Client: The target is the small subunit of nitrite reductase (NAD(P)H) from Pseudomonadota: MTEWVKVCSKSELPDDSGVGALVHGHQIALFYQAELDRVFAIDNHDPVMDANVICHGIIGDLKGQWVVASPLLKQHYNLETGQCLEKSELRLRVWPVRVCQDQIEVQWAGA

The starting antibody Fv, numbered sequentially along each chain, is: VH: EVQLLESGGGLVQPGGSLRLSCAASGFTFDEYIESWVRQAPGKGLEWVSAIIVADGSTYYADSVKGRFTISRDNSKNTLYLQMNSLRAEDTAVYYCARSELDYLTGFDLWGRGTLVTVSS VL: QSVLTQPPSVSAAPGQKVTISCSGSSSTGDLKFVSWYQQLPGTAPKLLIYDDSSRASGIPDRFSGSKSGTSATLGITGLQTGDEADYYCGTFDVEKRQAVFGGGTKLTVL

Structure prediction before any mutation:
Amino acid sequence: MTEWVKVCSKSELPDDSGVGALVHGHQIALFYQAELDRVFAIDNHDPVMDANVICHGIIGDLKGQWVVASPLLKQHYNLETGQCLEKSELRLRVWPVRVCQDQIEVQWAGA
Amino acid sequence: EVQLLESGGGLVQPGGSLRLSCAASGFTFDEYIESWVRQAPGKGLEWVSAIIVADGSTYYADSVKGRFTISRDNSKNTLYLQMNSLRAEDTAVYYCARSELDYLTGFDLWGRGTLVTVSS
Amino acid sequence: QSVLTQPPSVSAAPGQKVTISCSGSSSTGDLKFVSWYQQLPGTAPKLLIYDDSSRASGIPDRFSGSKSGTSATLGITGLQTGDEADYYCGTFDVEKRQAVFGGGTKLTVL
């Protein structure tokens, strides 16, 4: 059973930086890309450094992919698939996300 | 003024404990990584520990794991190093140093250091 | 426990160029995020170079850094007597999640 979980208002999501959110005890990084008018939701945990810091990363278009660069060691994760570009064995979880009446919602499918 | 200022150094016997503090001022504390770096008299620099201030993740050199604990209090802009089970080889000047989150090993601000002497 | 090797000392005359090497081992792999520090006698270290080759704020362009694989080099041109100091390289060991300093190099300006 899946559900849409309200996380924050869109106005709380700055253009240049991400926001960390807690959804059912799981830390999620949210990014708003203003040129696309898109919100992305990806795991906040960086497995390389074992730290919850992805929301401090910088997003951008790299080789036709929208990615986030980890702020610590700068590896890139695809914002749509979670795949690490530099380390094929690494993948972050991504979540469906939508904007409803100025509220950011993340689709949670359970454990 | 942007600065780091260490305190809490002193003379302690082997097996004893000591707590160092580092007061940060003039910058947004939780945007940085804070480290302790030590230098034994007449010797080189040795990185001891680091904390990512925003999320609290900690990292330690092998020589201090299990004996030292780094922590911070974001409301006081203060970094701490709790040193337990001290040994003679822990004798050093202890520096507080910061790096930007985006430039992990670029320690761009250092304190003046505080001397810890472990001797009987 | 430094896994980075630097020469214990180097010397050169005022106005000349010197290089200081920093070498990792096969166990460290390629060096990551190399930094360089100057430590004048009785003072805290000062950042010269970060991210392999970027100069820190206020550092003149006669200081330069480069990296190739497991080795890094600090270059200093136009040596001045005030450059006499200890110099340290630093890197990050990703597998251990630890910063690491080299053993240091004493620069003498003769």

Consultant: Every structure and change in binding here comes from computer prediction, not from laboratory measurement.

Client: The first trial puts isoleucine in place of both light Lys32 and light Phe92. What happens?

Consultant: That is predicted to be severely damaging. In the starting design, Phe92 in CDR-L3 rests against target Met49 and Leu73, while Lys32 in CDR-L1 has no lasting contact. The variant has no reliable pose, so neither replacement can be singled out. The starting design remains the incumbent.

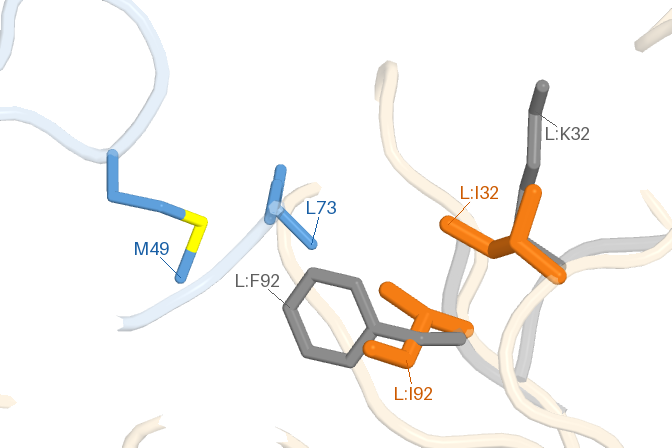
Isoleucines in place of light Lys32 and Phe92, overlaid on the earlier pose near target Met49 and Leu73, with old side chains gray, new ones orange and target residues blue. Dashes in these pictures mark polar contacts in a single prediction; a bond that most other predictions lack is treated as absent in the text.

Client: What about glutamine in place of heavy Asp55, with tryptophan in place of light Val94?

Consultant: Heavy damage is predicted, and the binder's placement becomes uncertain. Asp55 in CDR-H2 normally hydrogen-bonds to the backbone of target Asn52, and Val94 in CDR-L3 touches target Leu73. Both new side chains are larger, so either might overfill its site.

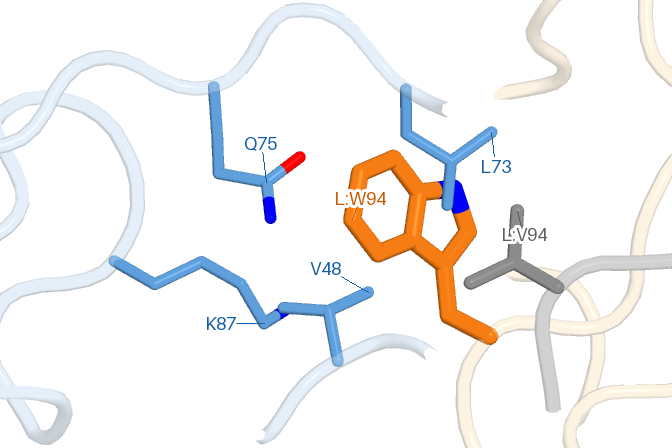
Tryptophan in place of light Val94, with target Val48, Leu73, Gln75 and Lys87.

Client: And serine in place of heavy Asp55, with asparagine in place of light Arg97?

Consultant: This pair is predicted to be damaging. Ser55 loses the hold on target Asn52. Arg97, in CDR-L3, hydrogen-bonds to the backbone of target Pro47 and Val48 and lies along Met49, whereas Asn97 bonds to the backbone of target Leu72 in a different pose. The shorter side chains may be unable to reach the original anchors.

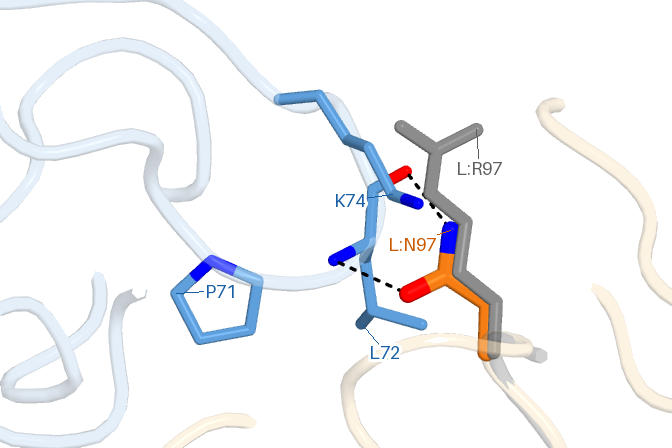
Asparagine in place of light Arg97, with the old binder overlaid on the new pose near target Pro71, Leu72 and Lys74.

Client: How does glycine in place of heavy Tyr59 fare alongside histidine in place of heavy Asp102?

Consultant: The prediction is severe damage, with no trustworthy pose. Tyr59 in CDR-H2 both leans on target Met49 and hydrogen-bonds to its backbone, and glycine has no side chain for either job. Asp102 in CDR-H3 bonds to target Lys74 through its own backbone, which histidine could in principle do too. That makes the missing tyrosine the likelier cause.

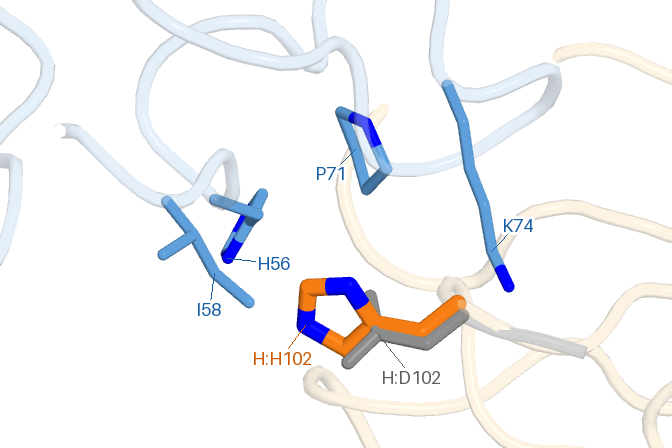
Histidine in place of heavy Asp102, with target His56, Ile58, Pro71 and Lys74.

Client: Suppose we have tryptophan in place of heavy Leu101 and phenylalanine in place of light Arg97.

Consultant: Together they are predicted to be highly damaging. Leu101 in CDR-H3 nestles among target His56, Pro71 and Leu72, where tryptophan may be too bulky. Phenylalanine cannot make arginine's hydrogen bonds to the target backbone. With no dependable model of this complex, both explanations are inferences.

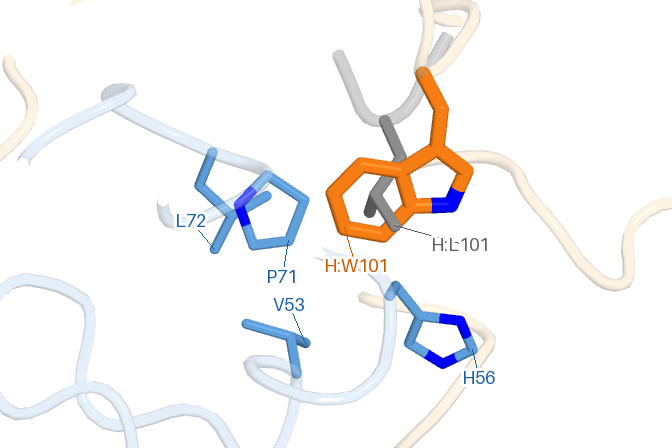
Tryptophan in place of heavy Leu101, overlaid on the earlier pose beside target Val53, His56, Pro71 and Leu72.

Client: What follows from serine in place of heavy Asp102 and glycine in place of heavy Asp108?

Consultant: These are predicted to be tolerated, with essentially no change. Ser102 keeps the backbone hydrogen bond to target Lys74, and position 108, also in CDR-H3, stays clear of the target. Neither negative charge appears essential. With nothing gained, the incumbent stays.

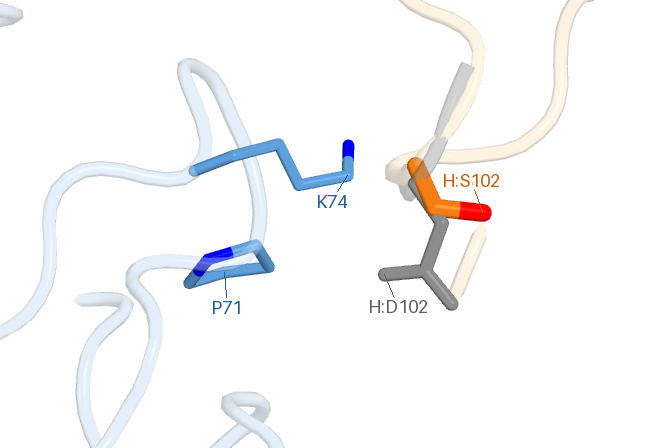
Serine in place of heavy Asp102, with target Pro71 and Lys74.

Client: Take aspartate in place of heavy Leu101, plus tyrosine in place of light Phe92.

Consultant: That combination is predicted to be very damaging and yields no convincing pose. Aspartate would bring a charge against target Pro71 and Leu72, and tyrosine would add a hydroxyl near target Met49 and Leu73. Burying polar groups without partners is costly, which could apply at either site.

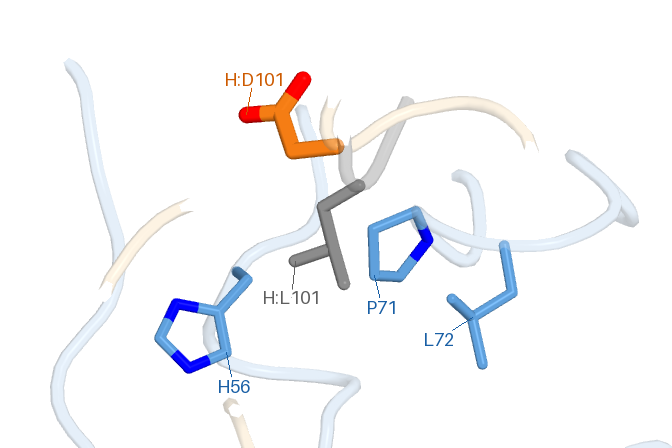
Aspartate in place of heavy Leu101, overlaid on the earlier pose beside target His56, Pro71 and Leu72.

Client: How about isoleucine in place of heavy Tyr59 and tryptophan in place of heavy Asp102?

Consultant: The net effect is predicted to be damaging. Trp102 spreads over target Gly57, Ile58, Ala69, Ser70, Pro71 and Lys74, but the backbone bond to Lys74 disappears, and Ile59 leaves target Met49. Elsewhere, heavy Asp55 gains contact with target Ala51 while heavy Ile52 loses target Val53. Extra surface contact apparently does not repay the lost anchors.

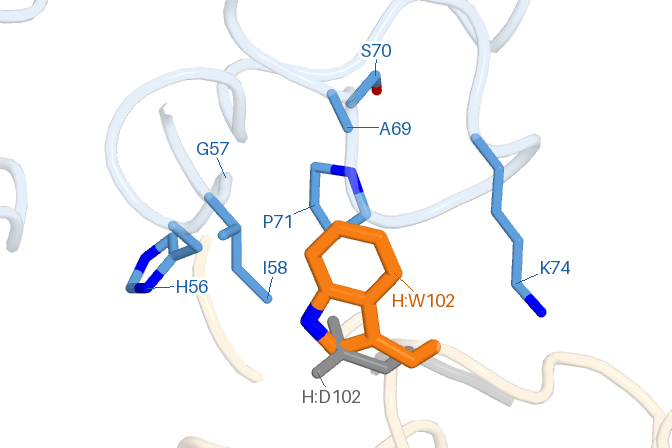
Tryptophan in place of heavy Asp102, with target His56, Gly57, Ile58, Ala69, Ser70, Pro71 and Lys74.

Client: And leucine in place of heavy Tyr32, with methionine in place of heavy Leu104?

Consultant: Both together are predicted to be tolerated, about level with the incumbent, which stays. Position 32 in CDR-H1 has no persistent contact either way. In CDR-H3, Met104 meets target Leu72 where Leu104 meets Leu73, plausibly an even hydrophobic trade. Heavy Glu31 also gains a hydrogen bond to target His56, without a net benefit.

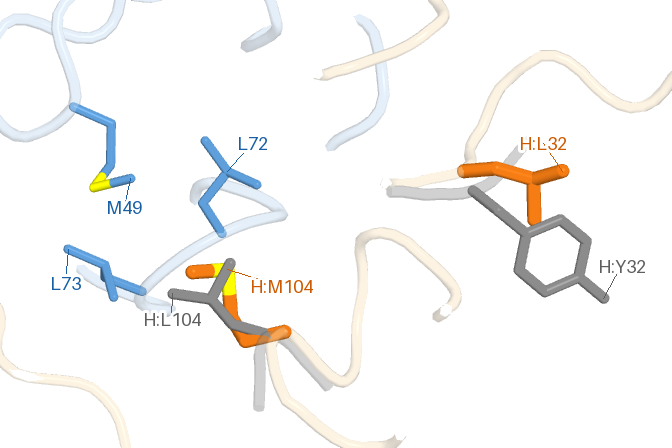
Methionine in place of heavy Leu104 and leucine in place of heavy Tyr32, with target Met49, Leu72 and Leu73.

Client: What comes of valine in place of heavy Ala54 and alanine in place of heavy Gly106?

Consultant: This trial is predicted to be advantageous and becomes the incumbent. Ala54 in CDR-H2 only grazes target His56, while the larger valine sits against it. Heavy Glu31 hydrogen-bonds to the same histidine, though heavy Ile52 loses target Val53. Position 106 stays off the target, but alanine might stiffen CDR-H3, so the credit belongs to the pair.

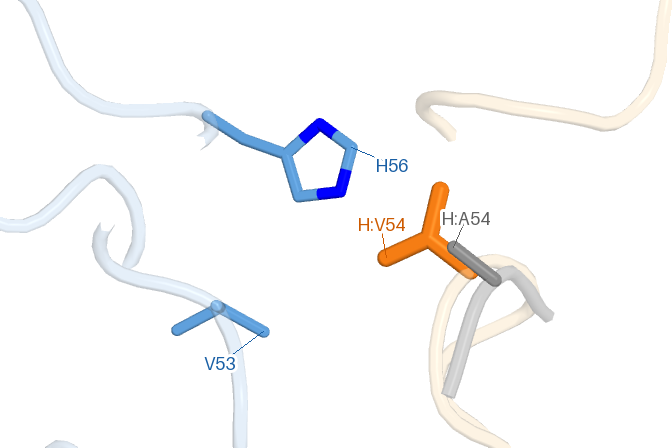
Valine in place of heavy Ala54, with target Val53 and His56.

Client: What about isoleucine in place of both light Phe92 and light Ala99?

Consultant: The predictions find this advantageous, and both replacements join the incumbent. Ile92 touches target Met49 and Leu73 as phenylalanine does, so a ring seems unnecessary. Position 99 in CDR-L3 has no regular target contact before or after, and heavy Ser57 newly meets target Ala51. These contacts only partly explain the gain. Since Ile92 also appears in the first trial, the loss there may stem from replacing Lys32, although the backgrounds differ.

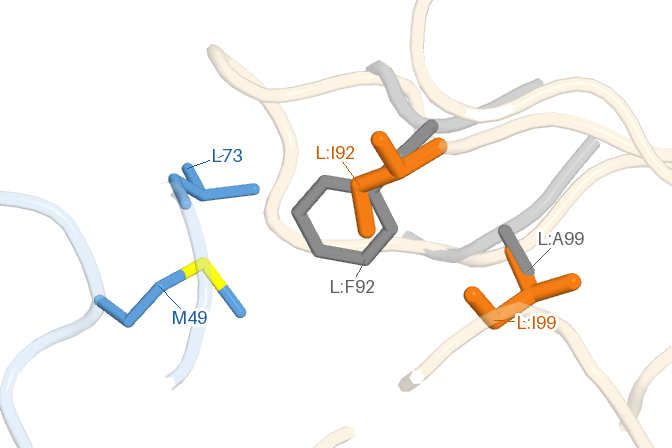
Isoleucines in place of light Phe92 and Ala99, with target Met49 and Leu73.

Client: Consider lysine in place of heavy Glu100 and glutamine in place of heavy Tyr103.

Consultant: An advantageous change is predicted, and this variant takes over as incumbent. Neither original CDR-H3 residue holds the target. Lys100 does not either, and Gln103 merely brushes target Lys74. Contacts do not account for the result, though altered charge or loop shape might.

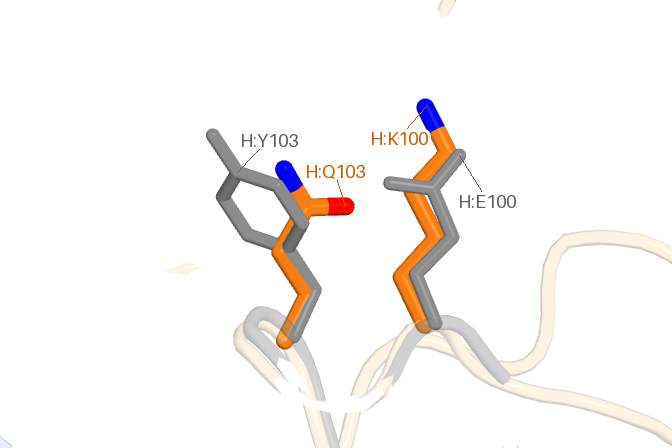
Glutamine in place of heavy Tyr103 and lysine in place of heavy Glu100, with no target residue near enough to draw.

Client: How do proline in place of heavy Val54 and tyrosine in place of light Ile92 fare?

Consultant: They are predicted to be severely damaging. Yet Pro54 still meets target His56, and Tyr92 presses on target Met49 and Leu73, which Ile92 only skims in the current incumbent. The contacts offer no explanation. Proline may strain CDR-H2, or the hydroxyl may suit this hydrophobic patch poorly, which would fit the earlier trial with Tyr92.

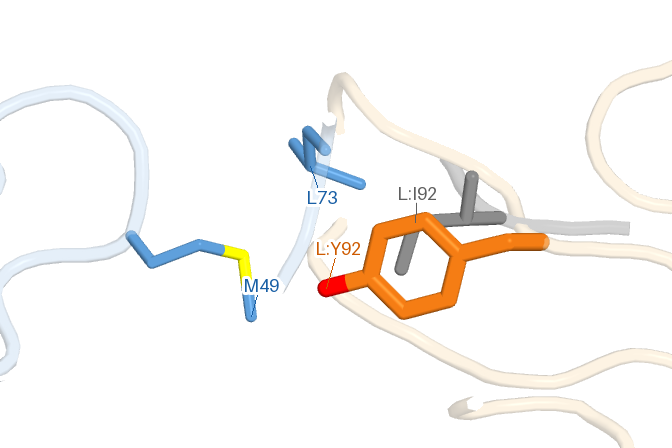
Tyrosine in place of light Ile92, with target Met49 and Leu73.

Client: And asparagine in place of heavy Leu104, with lysine in place of light Phe33?

Consultant: A large, damaging shift is predicted, with no credible placement on the target. Leu104 and the CDR-L1 residue Phe33 both cover target Leu73, and Phe33 also touches target Lys74. Polar replacements probably strip that hydrophobic cover, and Lys33 could also repel Lys74.

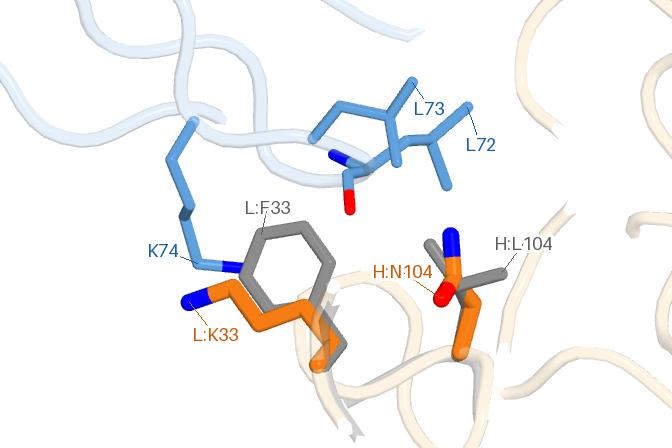
Lysine in place of light Phe33 and asparagine in place of heavy Leu104, overlaid on the earlier pose near target Leu72, Leu73 and Lys74.

Client: What of methionine in place of light Phe33 and phenylalanine in place of light Val94?

Consultant: The predicted effect is strongly damaging. Met33 makes only glancing contact with target Leu72 and Leu73 and loses Lys74. Phe94 keeps target Leu73 and extends to Val48 and Lys87. Hydrophobicity alone seems insufficient: position 33 may need its flat ring, or position 94 a small side chain, as the trial with Trp94 also suggests.

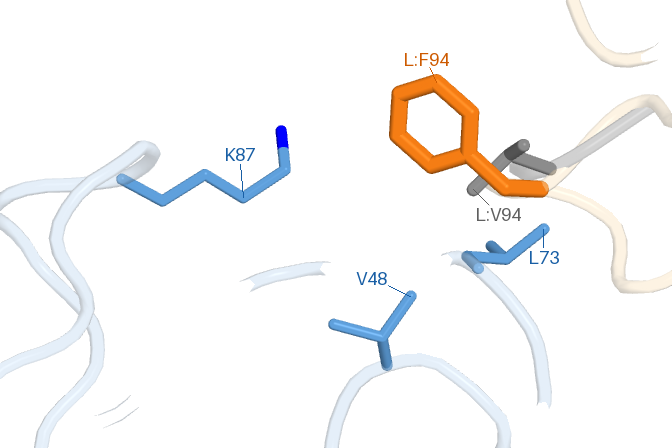
Phenylalanine in place of light Val94, with target Val48, Leu73 and Lys87.

Client: Suppose we use proline in place of heavy Ser57 and tyrosine in place of light Phe33.

Consultant: That is predicted to be deeply damaging. In CDR-H2, Pro57 keeps contact with target Ala51 but loses serine's hydrogen bond to the backbone of target Asp50. Tyr33 stays on target Leu73 and bonds to its backbone, but leaves Lys74. Heavy Ile52 also loses target Leu72. The new bond apparently fails to offset these losses.

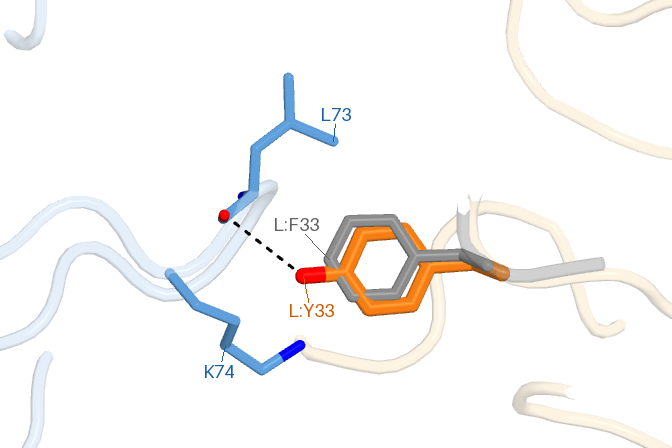
Tyrosine in place of light Phe33, with target Leu73 and Lys74.

Client: And glutamate in place of both heavy Ile33 and heavy Ser57?

Consultant: Severe damage is predicted, and the pose is unresolved. Ile33 in CDR-H1 lightly touches target Leu72, an unpromising neighbor for a charge. Glu57 would replace a small hydrogen-bonding residue with a longer acid beside target Asp50, where repulsion is plausible.

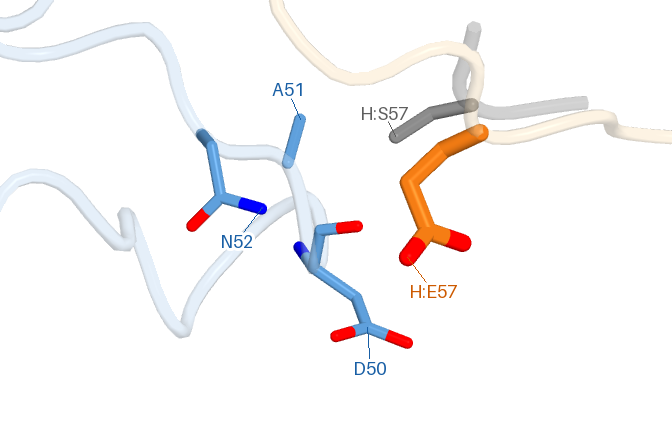
Glutamate in place of heavy Ser57, overlaid on the earlier pose near target Asp50, Ala51 and Asn52.

Client: Which design is best overall?

Consultant: The incumbent from the twelfth trial, carrying heavy Val54, Lys100, Gln103 and Ala106 with light Ile92 and Ile99. Its predicted binding is far better than the starting design's, and its interface is modelled with confidence.

Its sequence is: VH: EVQLLESGGGLVQPGGSLRLSCAASGFTFDEYIESWVRQAPGKGLEWVSAIIVVDGSTYYADSVKGRFTISRDNSKNTLYLQMNSLRAEDTAVYYCARSKLDQLTAFDLWGRGTLVTVSS VL: QSVLTQPPSVSAAPGQKVTISCSGSSSTGDLKFVSWYQQLPGTAPKLLIYDDSSRASGIPDRFSGSKSGTSATLGITGLQTGDEADYYCGTIDVEKRQIVFGGGTKLTVL

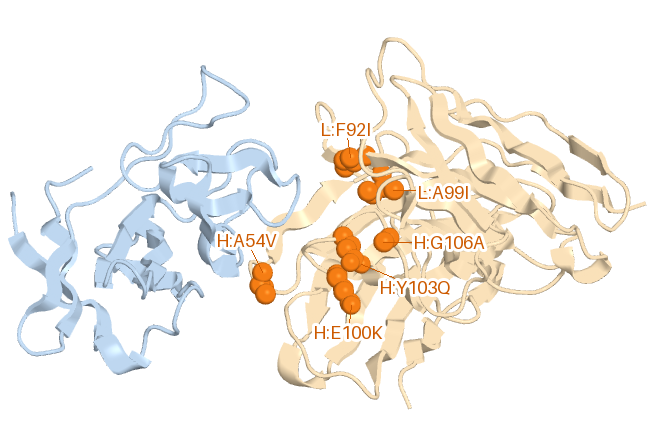
The whole final complex, with the target pale blue, the binder pale orange and side chains that differ from the start as orange spheres.

Client: What does this target want from a binder?

Consultant: The predictions favor closely fitted hydrophobic cover over target Pro71, Leu72 and Leu73. That comes from heavy Ile52 and Leu101, leucine or methionine at heavy 104, and light Phe33 and Val94, with isoleucine accepted at light 92.

They also favor hydrogen bonds to the target's loop backbone: light Arg97 to Pro47 and Val48, heavy Tyr59 to Met49, heavy Ser57 to Asp50, and heavy Asp55 to Asn52. Heavy 102 holds target Lys74 through its own backbone, with aspartate or serine serving about equally. Target His56 is met by heavy Glu31, Leu101 and the compact Val54.

Because the replacements come in pairs, individual blame is uncertain. Still, the predictions argue against losing those anchors, putting charges on the hydrophobic patch, and introducing proline at heavy 54 or 57. They likewise disfavor large rings at heavy 101 or light 94, and tyrosine at light 33 or 92.